The target was a blue (type 1) copper domain-containing protein from Nitrososphaerota.

Target sequence: MVVVSEPTTIVEPEPEAEPEPEAEPEPEAEPEPEAEPEPEAETSPMTLTISIPKGVGVPGCEETNECYSPYEISVAVGTTVTWINDDIAAHTVTSGNFPEHDGLFDSSIFMSGETFEITFSDARTFDYYCFVHPWMAGTVNVE

Starting minibinder: QRKYTYYIEPFDKDGNYSKLKFNITESLAEEIAETLKEYAKKNPEYGFEIFDKEKGEIVYAYSKNYKYLR

The two are predicted to dock like this:
């Protein structure tokens, strides 16, 4: 389809084979003024997954905050967060800042392919780490 | 299934550590000890001890600052 709908061209000696009528049915319904930038829907009570990626059992991932992926999340109260150990090494999800364990949660050791999950009921920030691999850290903001 | 018969007590040169014990399985203790030892070599103010709960003994330990090993 080569025909242009606006004949602003200077001249067109020989037209195309068959002109088509033109008329595009309707560009589109008028966009009713959706007045909603919905900026508030950033937190919702749903499930989220955090991966412990392959290869984080040696130092290095903390330089790019990739030891838990995502490194930092924000969720609504009532959200269930699931960690899955996609690495080959054993890991933990232990609340606090190494070497401190603040007693709020601890997965204990979980192995490759296993999961740990928490449903967050308190609106606050939780820092956590792996107590076997102290360079691994992450954060959950609960709002 | 998992028997948590060992635990870890990590510490730093200022005596900061959790008073809560980190329970681990006997089968992973050697691997964990090796990982923490390599970390402590690069962080010489850090140390740790791993205990066998059933025997009441330290089975692995490392620190360059040995005043925390008793």
């Amino acid at each position: 389809m080569v025909v242009v709908s606006e004949p602003t061209t200077i001249v067109e000696p020989e037209p195309e084979a068959e002109p088509e009528p033109e008329a595009e049915p309707e560009p589109e319904a008028e966009p009713e003024p959706e007045a909603e930038p919905e900026p508030e829907a950033e937190t919702s009570p749903m499930t989220l997954t955090i991966s412990i990626p392959k290869g984080v059992g040696v130092p290095g991932c903390e330089e790019t905050n990739e030891c838990y992926s995502p490194y930092e999340i924000s969720v609504a109260v009532g959200t269930t967060v699931t960690w899955i150990n996609d690495d080959i090494a054993a890991h933990t999800v232990t609340s606090g800042n190494f070497p401190e364990h603040d007693g709020l949660f601890d997965s204990s050791i979980f192995m490759s392919g296993e999961t740990f999950e928490i449903t967050f009921s308190d609106a606050r920030t939780f820092d956590y780490y792996c107590f076997v691999h102290p360079w691994m850290a992450g954060t959950v903001n609960v709002e | 299934q998992r028997k948590y018969t060992y635990y870890i007590e990590p510490f730093d040169k200022d005596g900061n550590y959790s008073k809560l014990k980190f329970n681990i399985t006997e089968s992973l203790a050697e691997e964990i000890a090796e990982t923490l030892k390599e970390y402590a070599k690069k962080n010489p103010e850090y140390g740790f001890e791993i205990f066998d709960k059933e025997k009441g003994e330290i089975v692995y330990a490392y620190s360059k600052n040995y005043k925390y090993l008793r």

All structures and effects below were computed, and none has been confirmed by experiment.

## Variant 1: Leu20 and Phe22

Swapping binder Leu20 to Val and Phe22 to Arg ranked far worse than the start, which remained the working design. Both original strand residues had rested on target His101, and Phe22 also on target Phe131. The variant could not be placed reliably. Lost hydrophobic cover was a plausible cause, though neither swap was tested alone.

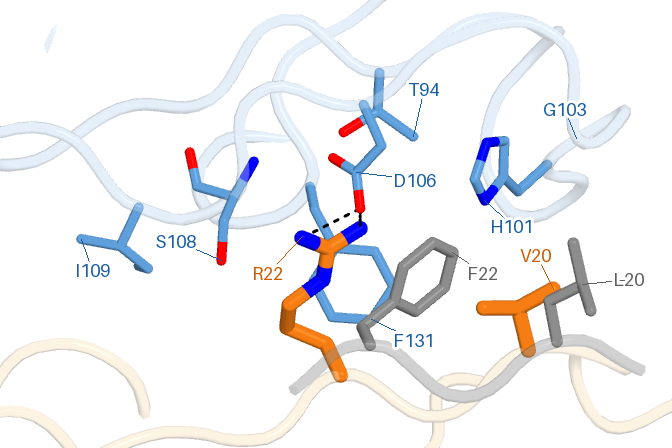
Leu20 to Val and Phe22 to Arg near target His101 and Phe131, with old side chains gray, new ones orange and target residues blue. Here and below, any dashes link polar atoms that lie close in one sampled model; the discussion ignores those that don't recur across predictions.

## Variant 2: Ile8

Changing binder Ile8 to Trp lowered predicted affinity, and Ile stayed. From the first strand, Ile8 had leaned against target Phe131. The bulky indole may not have fitted there, but the variant's placement was too uncertain to tell.

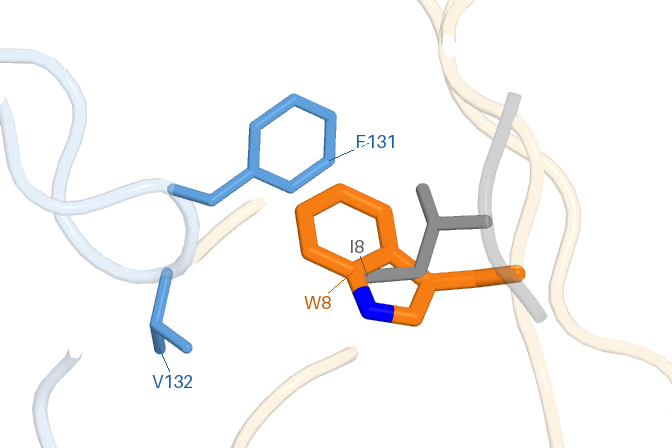
Ile8 to Trp beside target Phe131 and Val132.

## Variant 3: Glu26 and Tyr39

Two swaps in the binder helix, Glu26 to Lys and Tyr39 to Phe, ranked better and entered the working design. Position 26 made no lasting target contact with either side chain. Phe39 kept the tyrosine's contacts with target Pro134 and Trp135 and added Phe98. A ring without a hydroxyl may have suited this nonpolar patch, although the charge reversal could also have contributed.

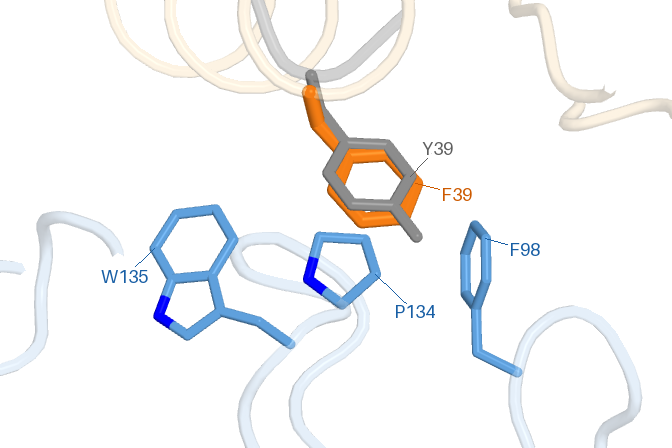
Tyr39 to Phe among target Phe98, Pro134 and Trp135.

## Variant 4: Arg2 and Glu57

The predicted effect of binder Arg2 to Lys with Glu57 to Lys was strongly negative, and both were dropped. Arg2 had formed a salt bridge with target Glu114, whereas Glu57 had no consistent partner on the target. With no dependable model of the new complex, a disturbed salt bridge could not be distinguished from an effect of altered charge.

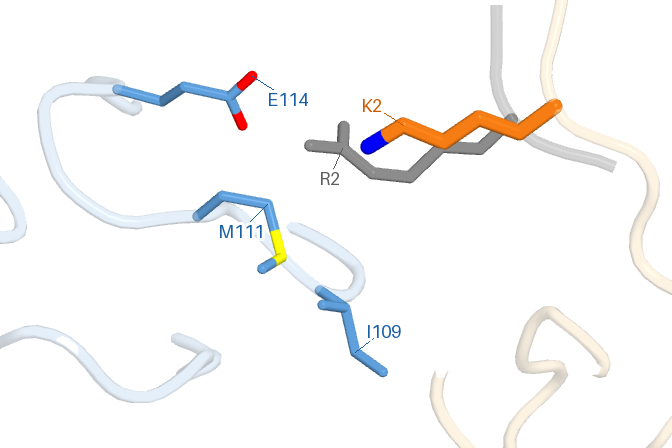
Arg2 to Lys near target Met111 and Glu114.

## Variant 5: Leu28 and Tyr68

A binder carrying Leu28 to Ile and Tyr68 to Lys ranked far worse and was set aside. Helix residue 28 exchanged target Met111 for Ala90 and Ile109, the binder shifted, and its Tyr46 lost touch with target Pro99. Position 68 stayed outside the interface. Isoleucine branches close to the backbone and may have sat poorly in the helix, but its role was not isolated.

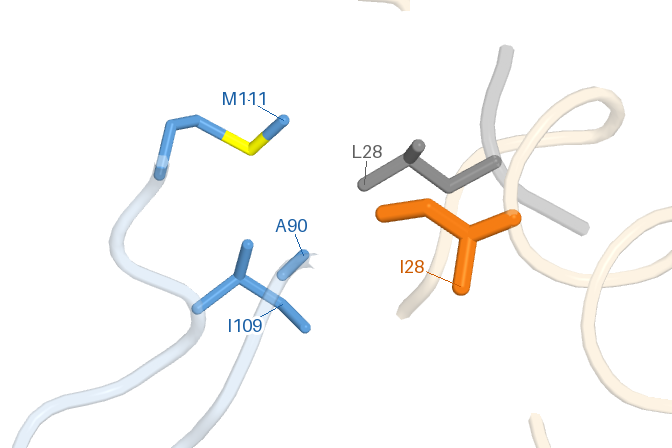
Leu28 to Ile with target Ala90, Ile109 and Met111.

## Variant 6: Lys21 and Leu36

Together, binder Lys21 to Leu and Leu36 to His were predicted to boost binding, and both were carried forward. Position 21 had no regular target contact before or after. Leu36 had touched only target Pro134, while His36 also reached Phe98 and Phe131 and hydrogen-bonded to the Phe131 backbone.

Elsewhere, binder Leu20, Phe22 and Leu28 gained target Phe131, Ile109 and Ala90, respectively. The first two left target His101, and binder Arg2 lost its salt bridge, which suggested that the bridge was dispensable. This comparison alone could credit neither swap.

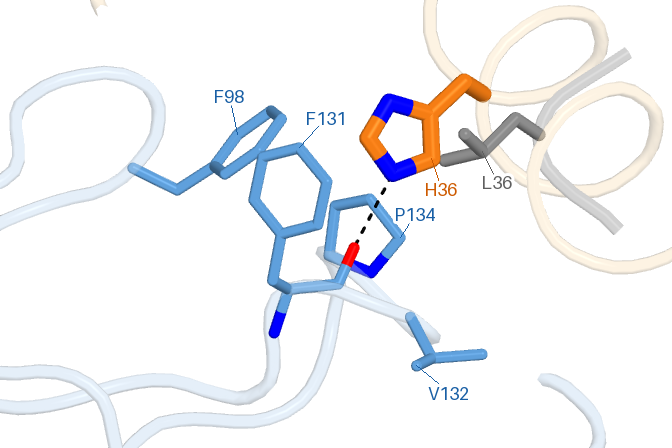
Leu36 to His among target Phe98, Phe131 and Pro134.

## Variant 7: Ile32

Predicted affinity was lower after swapping binder Ile32 to Val, so Ile was retained. Valine still met target Val132, but the binder moved and its Phe22 came away from target Ile109. The extra carbon of isoleucine may have helped seat the helix.

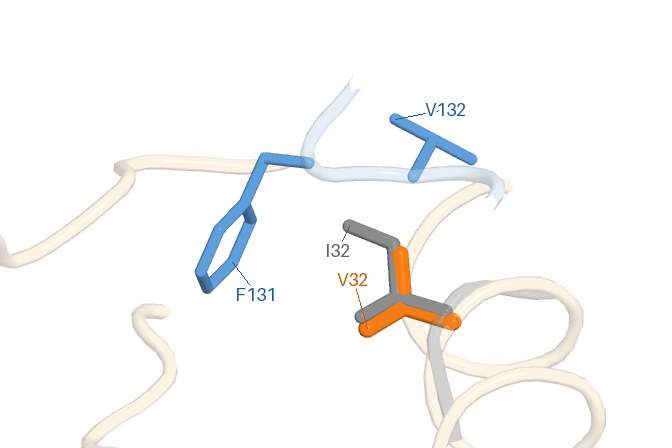
Ile32 to Val next to target Phe131 and Val132.

## Variant 8: Phe39

The binder swap Phe39 to Gln ranked worse and was not kept. Glutamine still lay against target Phe98 and Pro134, and binder Leu28 gained target Val132. A flexible, polar amide probably matched those nonpolar rings less well than phenylalanine did.

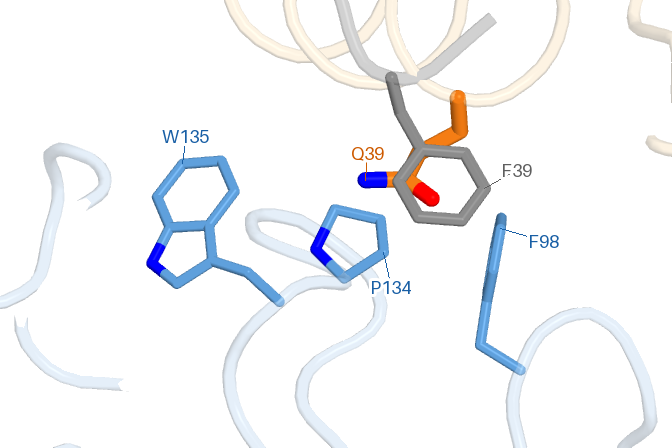
Phe39 to Gln beside target Phe98, Pro134 and Trp135.

## Variant 9: His36

Returning binder His36 to Leu had a positive predicted effect and gave the new working design. Leucine settled against target Val132 and Pro134, giving up the histidine's hydrogen bond. Binder Pro10, Asp12 and Asn16 gained target Phe98, Pro99 and Glu100, respectively. Meanwhile, binder Glu31 and Thr35 lost hydrogen bonds to the target, and Tyr46 left target Pro99.

Close packing apparently outweighed those polar links. The result also pointed to Leu21 as the useful swap in variant 6, although no direct contact explained why.

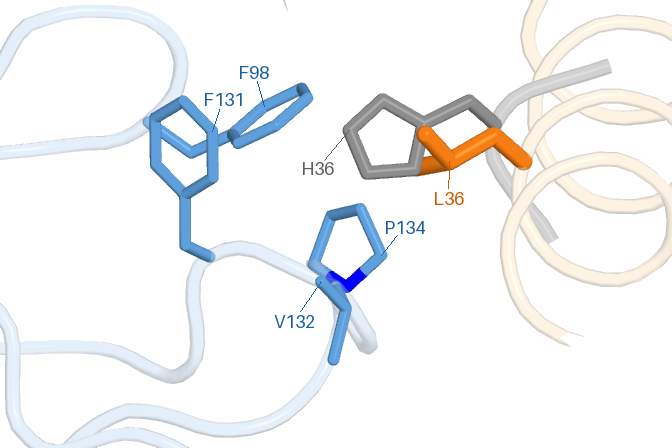
His36 to Leu with target Phe131, Val132 and Pro134.

## Variant 10: Leu20

Predicted affinity was essentially unchanged by binder Leu20 to Gln, and the working design kept Leu. Glutamine held on to target Phe131 but not His101, while binder Ser18 and Phe22 lost their packing against target Glu100 and Ser108, respectively. Position 20 thus appeared to tolerate a polar side chain of similar size.

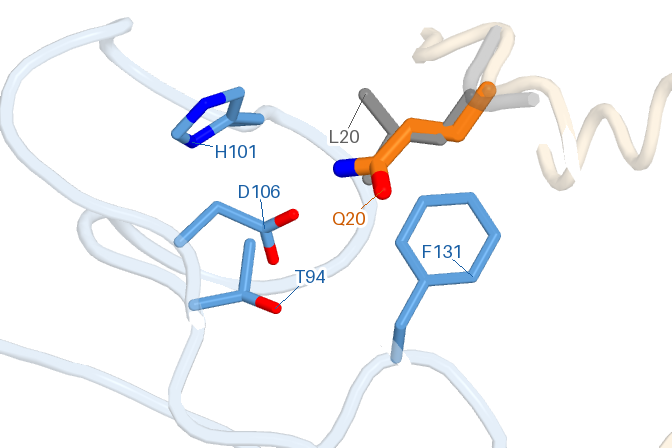
Leu20 to Gln near target His101 and Phe131.

## Variant 11: Leu28 and Ile32

Pairing binder Leu28 to His with Ile32 to Gln was predicted to diminish binding sharply, and neither was adopted. The original residues had covered target Ala90, Ile109 and Val132. In the shifted complex, His28 only grazed target Ile88, and Gln32 hydrogen-bonded to target His133. Binder Thr35 and Tyr46 found new partners, but Pro10 and Asn16 lost their contacts along target residues 98 to 100. This helix face seemed to need nonpolar side chains.

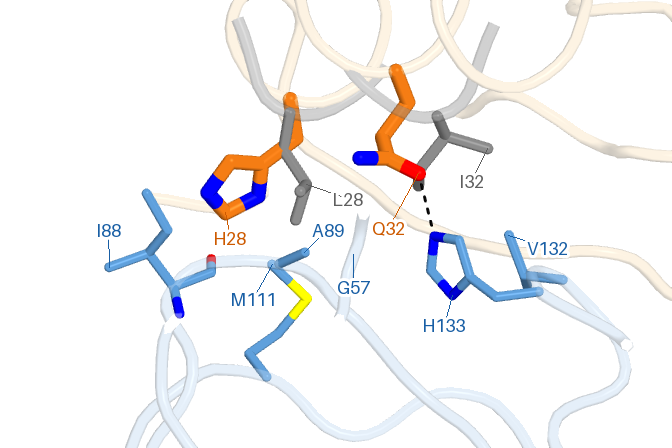
Leu28 to His and Ile32 to Gln near target Ile88, Val132 and His133, with the old binder overlaid on the new pose.

## Variant 12: Tyr46

Binder Tyr46 to Phe ranked far worse, leaving Tyr in place. The ring still met target Phe98 and now reached Pro99 too, so the contacts did not explain the drop. The hydroxyl, the only chemical difference, appeared to matter in some other way.

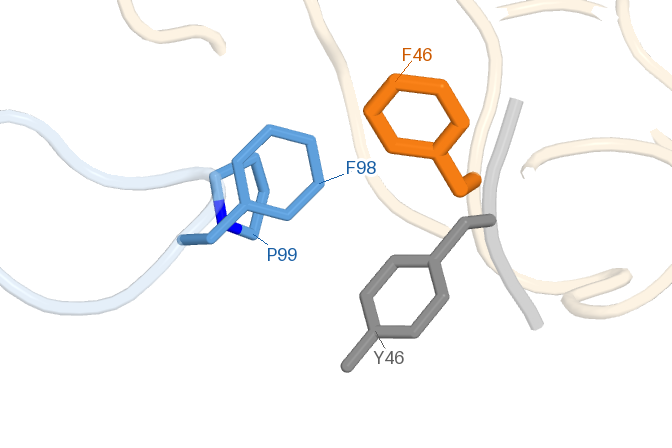
Tyr46 to Phe beside target Phe98 and Pro99.

## Variant 13: Tyr7

The predicted effect of binder Tyr7 to Ile was about neutral, and the swap was not retained. Neither side chain engaged the target consistently, which fitted the tolerance of this strand position.

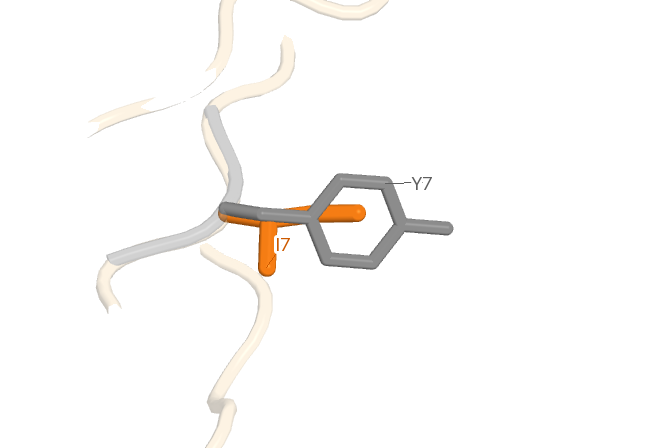
Tyr7 to Ile, with no target residue near enough to draw.

## Variant 14: Ser18

Swapping binder Ser18 to Asn gave lower predicted affinity, so Ser stayed. Serine had made a backbone-to-backbone hydrogen bond with target Pro99 and further hydrogen bonds to the backbones of Pro99 and His101. Asparagine touched target Glu100, His101 and Phe131 but made none of these bonds. The small serine probably allowed a closer approach to this loop.

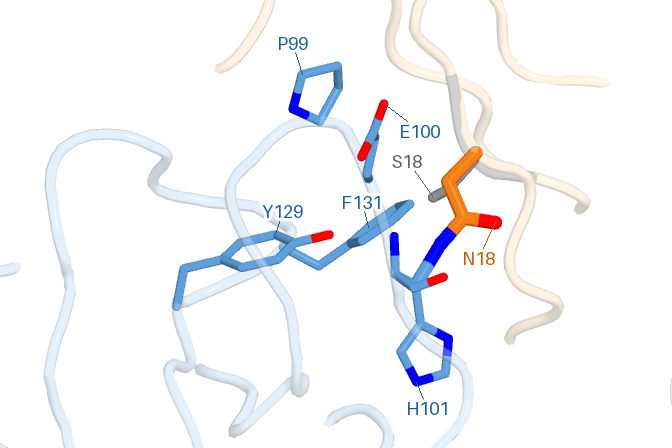
Ser18 to Asn at target Pro99, Glu100, His101 and Phe131.

## Variant 15: Phe11 and Leu28

With Phe11 to Leu and Leu28 to Ile, the binder ranked far worse, and the working design stood. Phe11 had just brushed target Pro99, while Leu28 had lain against target Ala90 and Ile109. No trustworthy arrangement emerged for the variant. Ile28 had now appeared in two poorly ranked pairs, which cast suspicion on it without establishing the cause.

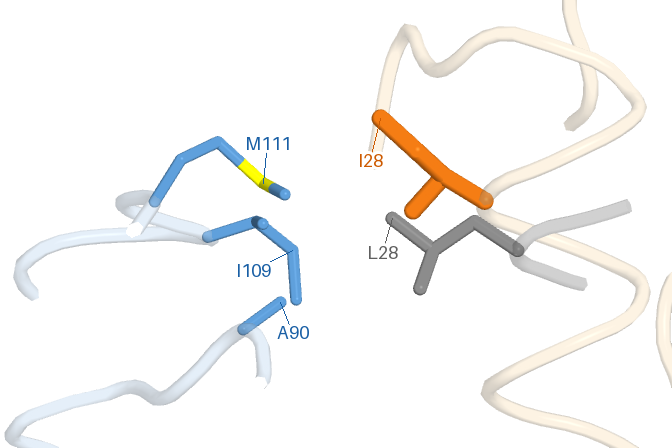
Leu28 to Ile near target Ala90, Ile109 and Met111.

## Variant 16: Ser18 and Phe22

Predicted affinity was much lower for binder Ser18 to Phe with Phe22 to Trp, and both were discarded. Phe18 touched only target His101 and lacked the serine's hydrogen bonds. Trp22 kept target Ser108, Ile109 and Phe131 and added Thr92. Binder Thr35 gained target Val132, while binder Leu28 lost target Ala90. The missing hydrogen bonds echoed variant 14, though the larger ring at position 22 may also have been costly.

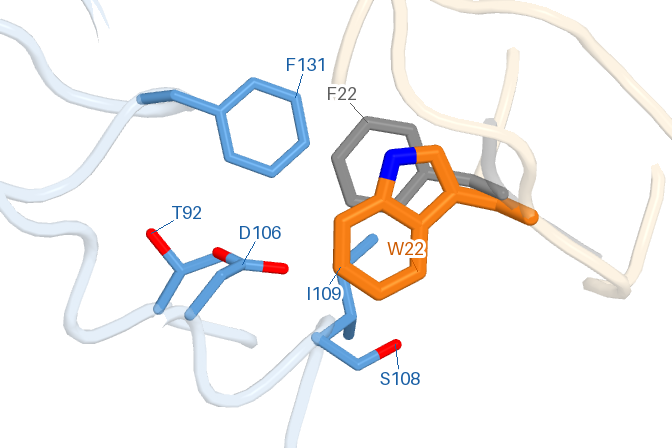
Phe22 to Trp among target Thr92, Ser108, Ile109 and Phe131.

## Final design and target preferences

Variant 9 was the best design and ranked far better than the start, carrying Lys21 to Leu, Glu26 to Lys and Tyr39 to Phe.

Final sequence: QRKYTYYIEPFDKDGNYSKLLFNITKSLAEEIAETLKEFAKKNPEYGFEIFDKEKGEIVYAYSKNYKYLR

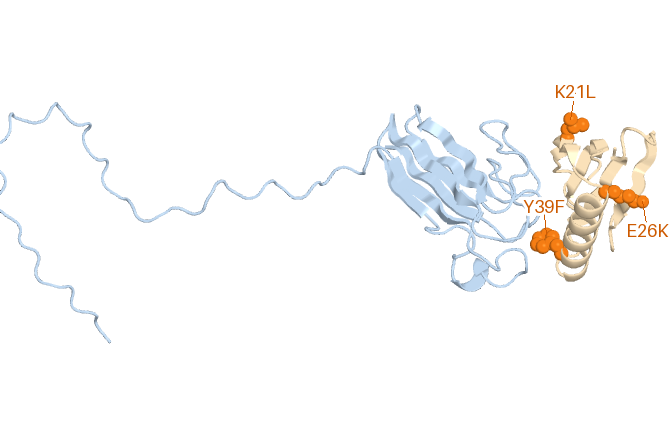
The final complex, with the target pale blue, the binder pale orange and side chains that differ from the start as orange spheres.

The predictions favored a largely nonpolar binder face spread across the target's loops. From the binder strands, Ile8, Pro10, Leu20 and Phe22 gathered around target Phe131, and Ile24 met target Ile109. On the helix, the preferred residues were aliphatic Leu28, Ile32 and Leu36, covering target Ala90, Ile109, Val132 and Pro134, and aromatic Phe39, facing target Phe98, Pro134 and Trp135. Two hydroxyl-bearing binder residues were also favored: Ser18, hydrogen-bonded to the target backbone, and Tyr46, beside target Phe98.

On the binder, the predictions argued against enlarging Ile8 or Ser18, shortening Ile32, placing polar residues at 36 or 39, and removing the Tyr46 hydroxyl. Swaps at 22 and 28 ranked poorly too, though they were only tested in pairs, while Ile at 7 and Gln at 20 were tolerated.